Antibody recognition of a Methylophaga CZB domain-containing protein

A glutamate at the end of a helix offers its carboxylate to an antibody Fv in this site on a CZB domain-containing protein from Methylophaga. All structures and binding effects described here were predicted by computation, and none was measured.

Target: MQKIILMASTASFLNTVKLDHAVWKNQIYAAIDTENYQFSVNDHTQCRLGEWYYRGAGASEYVALNNFKAIEKPHEQVHVSGKAAIQAAANGDKAETLNMLSAMEHASIQVVSAIDDLLDEYFNQLHRYSK

Starting Fv, numbered sequentially along each chain: VH: EVQLQESGPSLVKPSQTLSLTCSVTGDSVDDGIWSWIRKFPGNKLEYMGYIFFNGITFYHPSLKSRISITRDTSKNQYYLQLNSVTTEDTATYYCASNAYNVWGAGTTVTVSS VL: DIVLTQSPATLSVTPGDSVSLSCRASQSVSIYLHWYQQKSHESPRLLIKYISQSLSGIPSRFSGSGSGTDFTLSINSVETEDFGMYFCQQGLSAPQTFGGGTKLEIK

Backbone model:
Amino acid sequence: MQKIILMASTASFLNTVKLDHAVWKNQIYAAIDTENYQFSVNDHTQCRLGEWYYRGAGASEYVALNNFKAIEKPHEQVHVSGKAAIQAAANGDKAETLNMLSAMEHASIQVVSAIDDLLDEYFNQLHRYSK
Amino acid sequence: EVQLQESGPSLVKPSQTLSLTCSVTGDSVDDGIWSWIRKFPGNKLEYMGYIFFNGITFYHPSLKSRISITRDTSKNQYYLQLNSVTTEDTATYYCASNAYNVWGAGTTVTVSS
Amino acid sequence: DIVLTQSPATLSVTPGDSVSLSCRASQSVSIYLHWYQQKSHESPRLLIKYISQSLSGIPSRFSGSGSGTDFTLSINSVETEDFGMYFCQQGLSAPQTFGGGTKLEIK
Repeated sequence: MQKIILMASTASFLNTVKLDHAVWKNQIYAAIDTENYQFSVNDHTQCRLGEWYYRGAGASEYVALNNFKAIEKPHEQVHVSGKAAIQAAANGDKAETLNMLSAMEHASIQVVSAIDDLLDEYFNQLHRYSK
Repeated sequence: EVQLQESGPSLVKPSQTLSLTCSVTGDSVDDGIWSWIRKFPGNKLEYMGYIFFNGITFYHPSLKSRISITRDTSKNQYYLQLNSVTTEDTATYYCASNAYNVWGAGTTVTVSS
Repeated sequence: DIVLTQSPATLSVTPGDSVSLSCRASQSVSIYLHWYQQKSHESPRLLIKYISQSLSGIPSRFSGSGSGTDFTLSINSVETEDFGMYFCQQGLSAPQTFGGGTKLEIK
């Protein structure tokens, strides 16, 4: 019972984080579309996933899972590439803007995949040990 | 088997810098999350901060202006530096691994003139 | 900062007694409430994680319960080896905080 509740709570939170990143990416596109090049977005340590990862339950409760570390680099890359796209747009470099937006979207897919892998690993460990 | 061992001075004068070393065996400090925690004479525990495998740190807000946690992966060690100490910093200092829930034995530091 | 308040500060008991130690959080800590034991001259030892999950090797006389802001560590039939300090700790958000502790001592 307690293990099922813990797993459902963790899955619900991490799925909400996926939505947060969709919203974050839309802010990048909106900043470029409206030419708001001074738009400031949080870095990967300050978003909700970053808070969970570095200063929340991720840091204290999930660090031993193999797939925990795998989230870090693509998550950073989403934020770095998104900010770089805004900067390239500010410089009038359309080719680099598109290149950085493509990198951001690729990294975003990797983050979702890493979160799903972490959840699968966590579920498999709880299921195996509870049976 | 992961093991942690604190080392450093047992006596430090007020206004000096407290420097402690945690030596790690059984795993690498560039994997996981490595913490410093202290226990005051009244049995109060304080989580001072930690360092991630990628070098990102978190510090307790009350210590942020005077604390530094660093690492040396070639020696497999990580370090605590606490500047401008006062007698209120007298405590037992522990290093700990979040990934393995393993604590060092602790080292008692007295701040006294 | 999330404040954890433990009560009582001291419990004096005879071996064989059953006891309950309280931990109250200033705000919800979800499921991320843990219990540590610290005996004299030893480092803290994790007993219970996620409110009620005992670690491997922890005697069955230890159990945890509670939710949200109110948590209890129960020790059924205290043994002489159980005397020492007990701390709750929240892992929900930094700075991770500990309760002030409950000292379990022989009457």

That glutamate, target Glu61, was hydrogen-bonded to light-chain His34 and Tyr50. The heavy chain's CDR-H2 loop lay across target Tyr53 and Tyr54, and heavy-chain Asp31 formed a salt bridge with target Lys69. Each design was compared with the parent sequence, the best found up to that point.

Design 1. Heavy-chain Ile56Leu altered a CDR-H2 residue resting on target Tyr54. The calculation favored it, and it became the parent sequence. Leucine kept that contact, while heavy-chain Phe53 reached target Phe68 and heavy-chain Phe58 reached target Tyr54. Moving the side-chain branch outward may have let the neighboring rings settle closer.

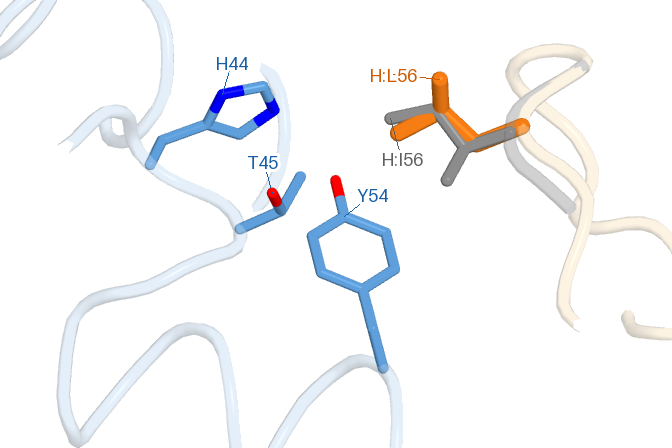
Heavy-chain Ile56Leu near target Tyr54, with the old side chain gray, the new one orange and target residues blue. The close-ups each come from a single predicted structure, whose polar contacts are dashed; the text goes by what most predictions agree on, which may be fewer bonds.

Design 2. Heavy-chain Phe53Tyr/Leu56Pro changed the ring lying against target Tyr53, Phe68, Lys69 and Glu72, along with the leucine on target Tyr54. This was a far poorer predicted binder and was dropped. No reliable binding geometry emerged. Proline may have distorted the loop, or the added hydroxyl may have fitted badly.

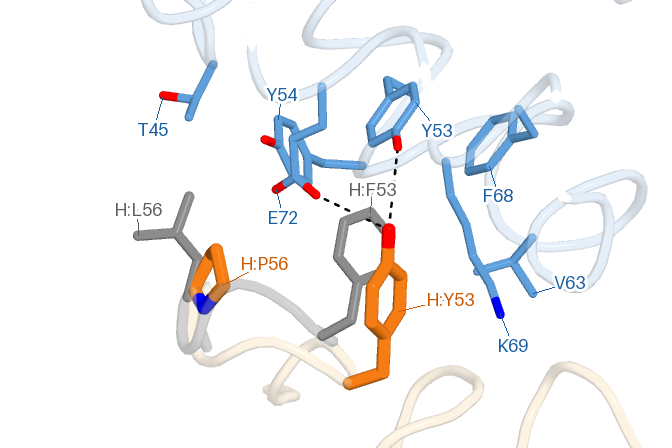
Heavy-chain Phe53Tyr/Leu56Pro with target Tyr53, Tyr54, Phe68, Lys69 and Glu72.

Design 3. Heavy-chain Leu56Arg put a charge in place of the leucine touching target Tyr54. It was strongly disfavored by the calculation, and leucine stayed. The complex could not be modelled with confidence, which suggests that this ring prefers a compact, nonpolar neighbor.

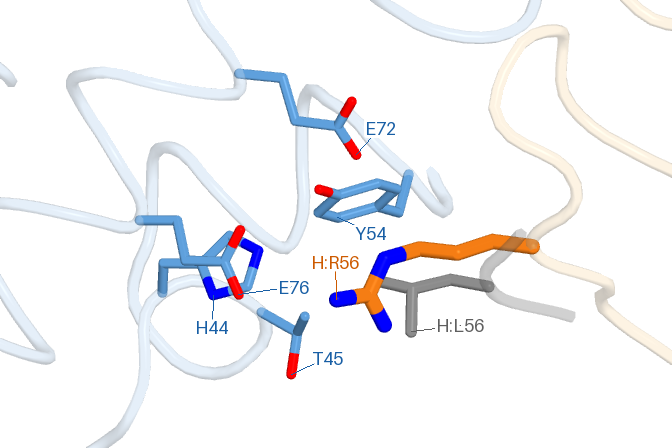
Heavy-chain Leu56Arg with target His44, Thr45 and Tyr54.

Design 4. Heavy-chain Phe52Leu replaced the CDR-H2 ring nestled among target Tyr53, Tyr54, Ala59 and Phe68. Predicted binding fell sharply, so phenylalanine was retained. The Fv found no well-defined position. Although hydrophobic, leucine probably lacked the broad, flat face needed in this aromatic cluster.

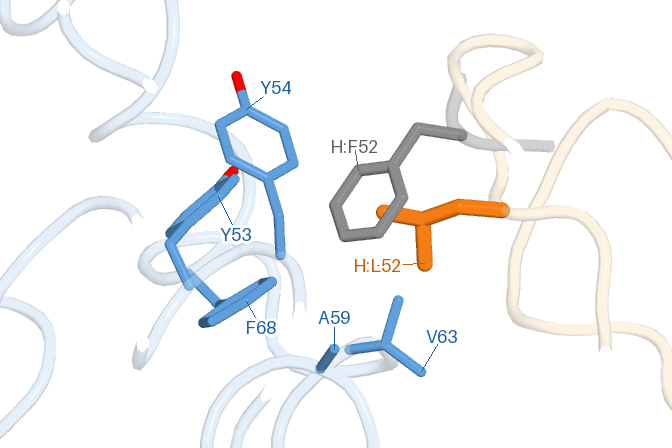
Heavy-chain Phe52Leu with target Tyr53, Tyr54, Ala59 and Phe68.

Design 5. Light-chain Ile31Tyr enlarged a CDR-L1 residue in contact with target Leu6. The result was a better predicted binder and the next parent sequence. Tyrosine spanned target Ile5 as well as Leu6, presumably covering more of the N-terminal helix's nonpolar surface.

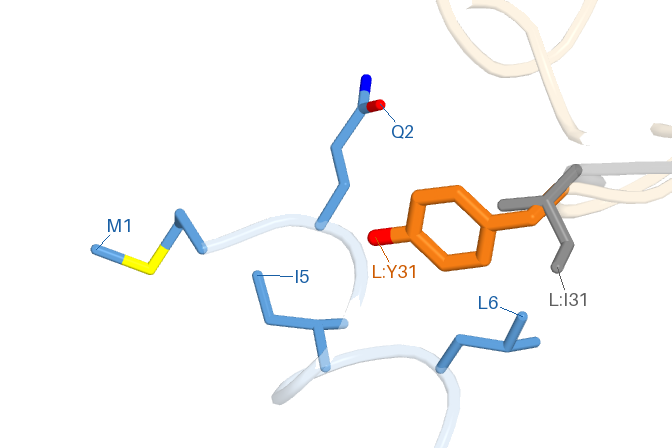
Light-chain Ile31Tyr beside target Ile5 and Leu6.

Design 6. Heavy-chain Phe58Arg exchanged the CDR-H2 ring lying on target Tyr54 and Arg55. The calculation strongly disfavored the mutation, which was discarded. No dependable arrangement was obtained. Lost ring packing and repulsion from target Arg55 are both plausible causes.

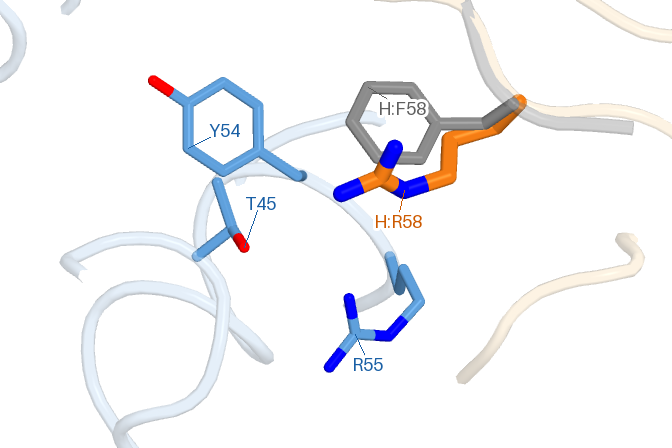
Heavy-chain Phe58Arg beside target Tyr54 and Arg55.

Design 7. Light-chain Ser52Met removed a CDR-L2 hydroxyl that was hydrogen-bonded to target Gln2. Predicted binding was essentially unchanged, and the parent sequence stood. Methionine leaned against the glutamine, which now hydrogen-bonded to light-chain Gln53 and the backbone of light-chain Tyr50, perhaps offsetting the loss.

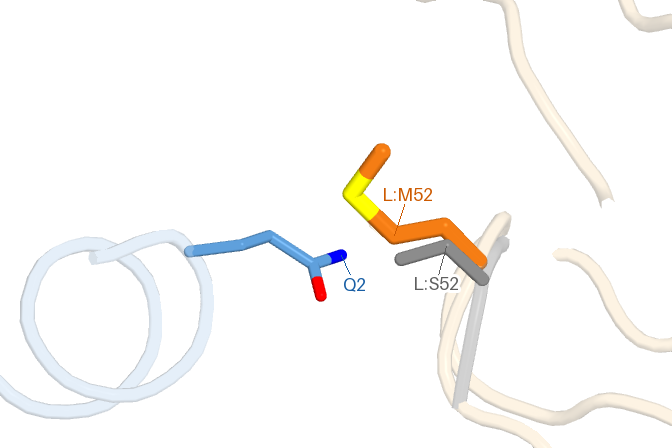
Light-chain Ser52Met beside target Gln2.

Design 8. Heavy-chain Ile33Met and light-chain Leu92Trp came together. The CDR-H1 isoleucine touched target Ala59 and Val63, and the CDR-L3 leucine shared a backbone hydrogen bond with target Ala57. The pair made a poorer predicted binder and was set aside. Methionine preserved its contacts, but tryptophan only grazed target Gly56 and Ala57. The missing backbone bond may explain the decline, though neither mutation was tested alone.

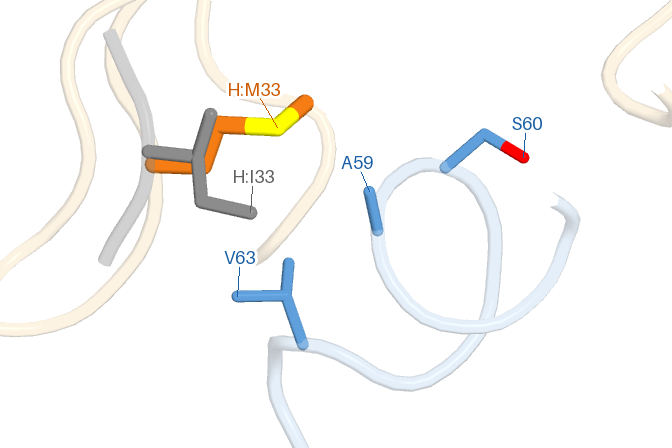
Heavy-chain Ile33Met with target Ala59, Ser60 and Val63.

Design 9. Heavy-chain Gly32Asp accompanied light-chain Ala94Phe. The CDR-H1 glycine skimmed target Val63, while the CDR-L3 alanine met target Arg55 through packing and a backbone hydrogen bond. Favored by the calculation, both mutations were carried forward. Each new residue kept its predecessor's contacts. The heavy-chain Asp30 backbone now bonded to target Lys69, and heavy-chain Tyr50 reached target Ala59. Heavy-chain Phe53 traded target Tyr53 for Val63, and heavy-chain Phe52 left target Phe68. Either reshaping of CDR-H1 or a ring against the arginine could have helped.

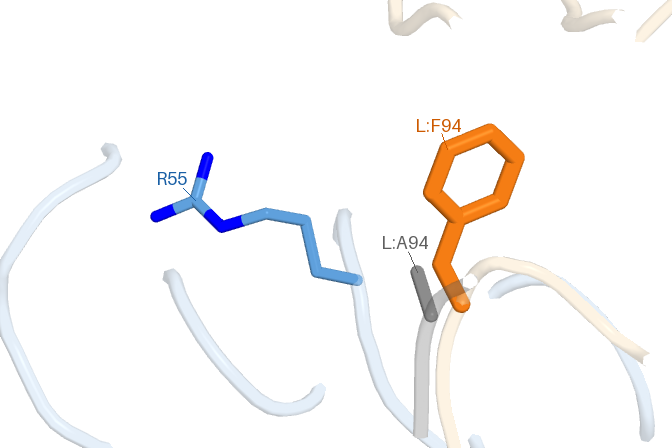
Light-chain Ala94Phe beside target Arg55.

Design 10. Heavy-chain Asp32Leu, at the fringe of target Val63, was joined by light-chain Ser30Glu, at a CDR-L1 position with no persistent contact. A poorer predicted binder resulted, and neither was kept. Leucine pressed against target Val63, and glutamate found no steady partner. The contacts gained in design 9 vanished, and heavy-chain Phe53 returned to target Tyr53, hinting that aspartate had supported the loop arrangement.

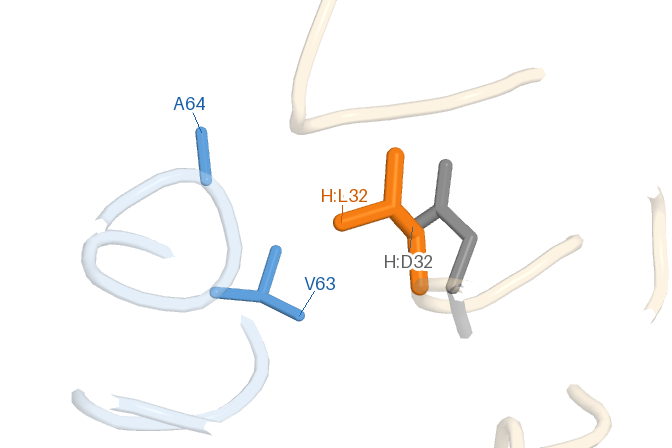
Heavy-chain Asp32Leu near target Val63 and Ala64.

Design 11. Light-chain Gln53Glu charged a CDR-L2 side chain lying against target Lys3. The calculation was indifferent, so glutamine remained. A salt bridge to the lysine formed, but light-chain Tyr50 lost touch with target Leu6. Exposed ion pairs often barely repay the cost of shedding water, as may have happened here.

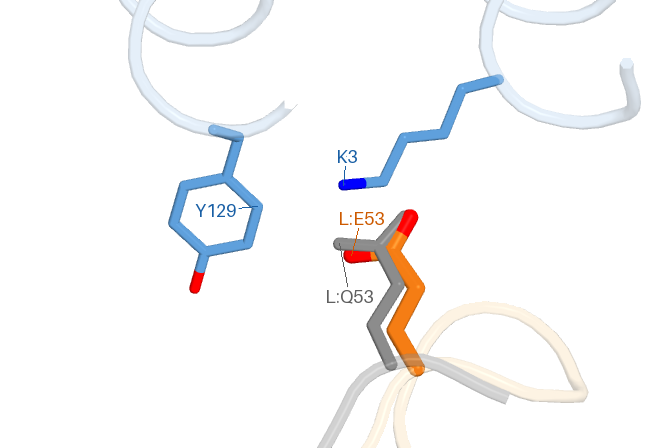
Light-chain Gln53Glu with target Lys3 and Tyr129.

Design 12. Heavy-chain Asn54Ser/Asn98Met replaced a CDR-H2 asparagine that touched and hydrogen-bonded to target Glu72, and a CDR-H3 asparagine bonded to the backbone of target Ala59. This better predicted binder became the parent sequence. Serine maintained side-chain and backbone bonds to the glutamate, while methionine settled against target Ser60 and Val63. Heavy-chain Tyr50 left target Ala59, and light-chain Tyr50 left target Leu6. The new nonpolar packing may have outweighed the losses, but the mutations' shares could not be separated.

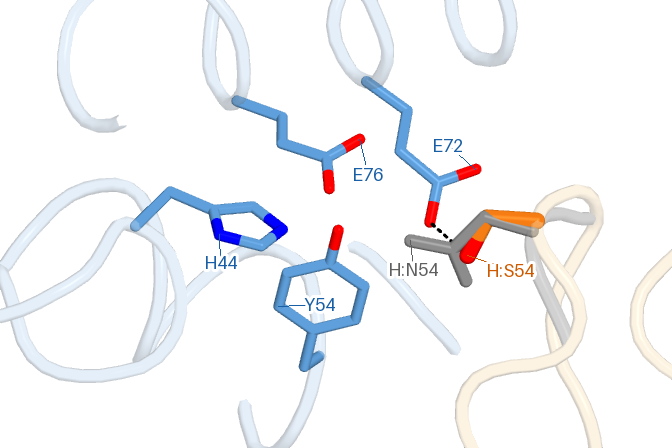
Heavy-chain Asn54Ser with target Tyr54 and Glu72.

Design 13. Heavy-chain Asp30Ile and light-chain Phe94Leu altered residues whose backbones bonded to target Lys69 and Arg55, respectively, with the phenylalanine also lying against the arginine. The calculation disfavored the combination, and it was not adopted. Those interactions all survived, and heavy-chain Met98 even reached target Ala59, so the contacts did not explain the result.

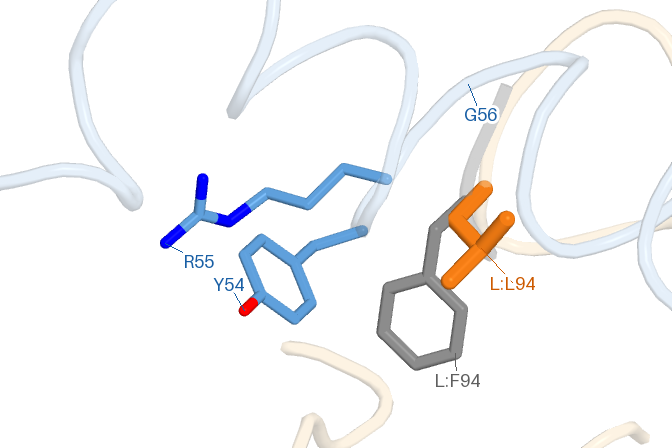
Light-chain Phe94Leu with target Tyr54, Arg55 and Gly56.

Design 14. Heavy-chain Phe52Asn/Ala99Tyr changed the ring contacting target Tyr53, Tyr54 and Ala59, and a CDR-H3 alanine touching target Val63 and Ala64. It was a much poorer predicted binder and went no further. Asparagine gave up the packing for a hydrogen bond to target Glu72. Tyrosine kept the alanine's contacts and bonded to the target Ala64 backbone, but heavy-chain Ile33, Ser54 and Met98 lost interactions. As in design 4, removing the ring was a likely cause, although the bulky tyrosine may have contributed.

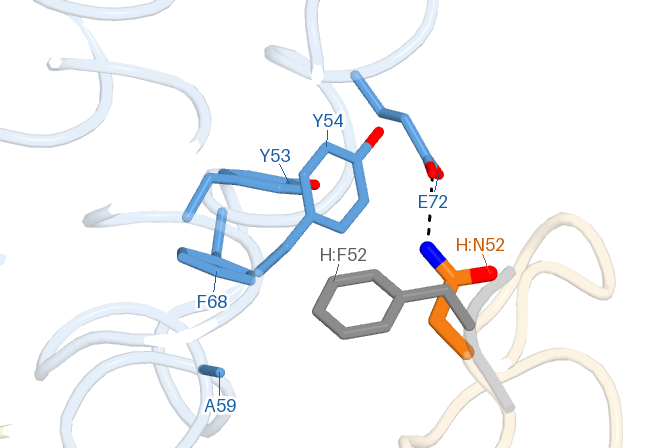
Heavy-chain Phe52Asn with target Tyr53, Tyr54, Ala59 and Glu72.

Design 15. Light-chain Tyr50His replaced a CDR-L2 ring that lay against target Glu61 and hydrogen-bonded to its side chain and backbone. Predicted binding hardly moved, leaving the parent sequence in place. Histidine kept the side-chain bond and touched target Leu6, apparently compensating for the other interactions.

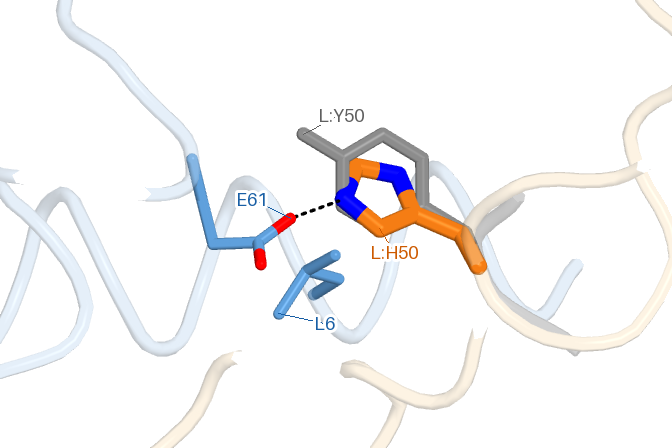
Light-chain Tyr50His with target Leu6 and Glu61.

The best overall was design 12, carrying heavy-chain Gly32Asp/Asn54Ser/Ile56Leu/Asn98Met and light-chain Ile31Tyr/Ala94Phe. It was a far better predicted binder than the starting Fv, with a confidently modelled interface.

Final Fv: VH: EVQLQESGPSLVKPSQTLSLTCSVTGDSVDDDIWSWIRKFPGNKLEYMGYIFFSGLTFYHPSLKSRISITRDTSKNQYYLQLNSVTTEDTATYYCASMAYNVWGAGTTVTVSS VL: DIVLTQSPATLSVTPGDSVSLSCRASQSVSYYLHWYQQKSHESPRLLIKYISQSLSGIPSRFSGSGSGTDFTLSINSVETEDFGMYFCQQGLSFPQTFGGGTKLEIK

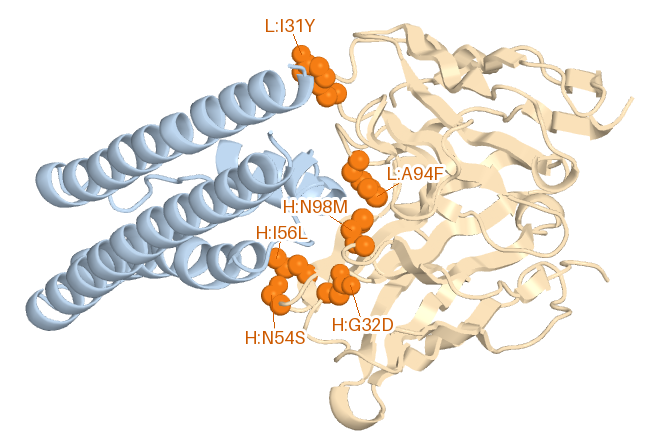
The final complex, with the target pale blue, the binder pale orange and side chains that differ from the start as orange spheres.

Against this target, the predictions favor nonpolar cover for Tyr53, Tyr54 and Arg55, supplied by phenylalanine at heavy-chain 52 and 58 and leucine at heavy-chain 56. They also favor tyrosine at light-chain 31 over target Ile5 and Leu6. Heavy-chain Asp32 with light-chain Phe94, and heavy-chain Ser54 with Met98, were favored as pairs.

The best model surrounded this packing with polar partners: heavy-chain Asp31 for target Lys69, heavy-chain Ser54 for target Glu72, and light-chain His34 and Tyr50 (or histidine) for target Glu61. Backbone bonds tied CDR-L3 to target Arg55, Ala57 and Ser60. The predictions argue against arginine at heavy-chain 56 or 58 and against losing the ring at heavy-chain 52. Less certainly, they discourage proline at heavy-chain 56 and tryptophan at light-chain 92. New CDR-L2 contacts with target Gln2 and Lys3 brought no predicted gain.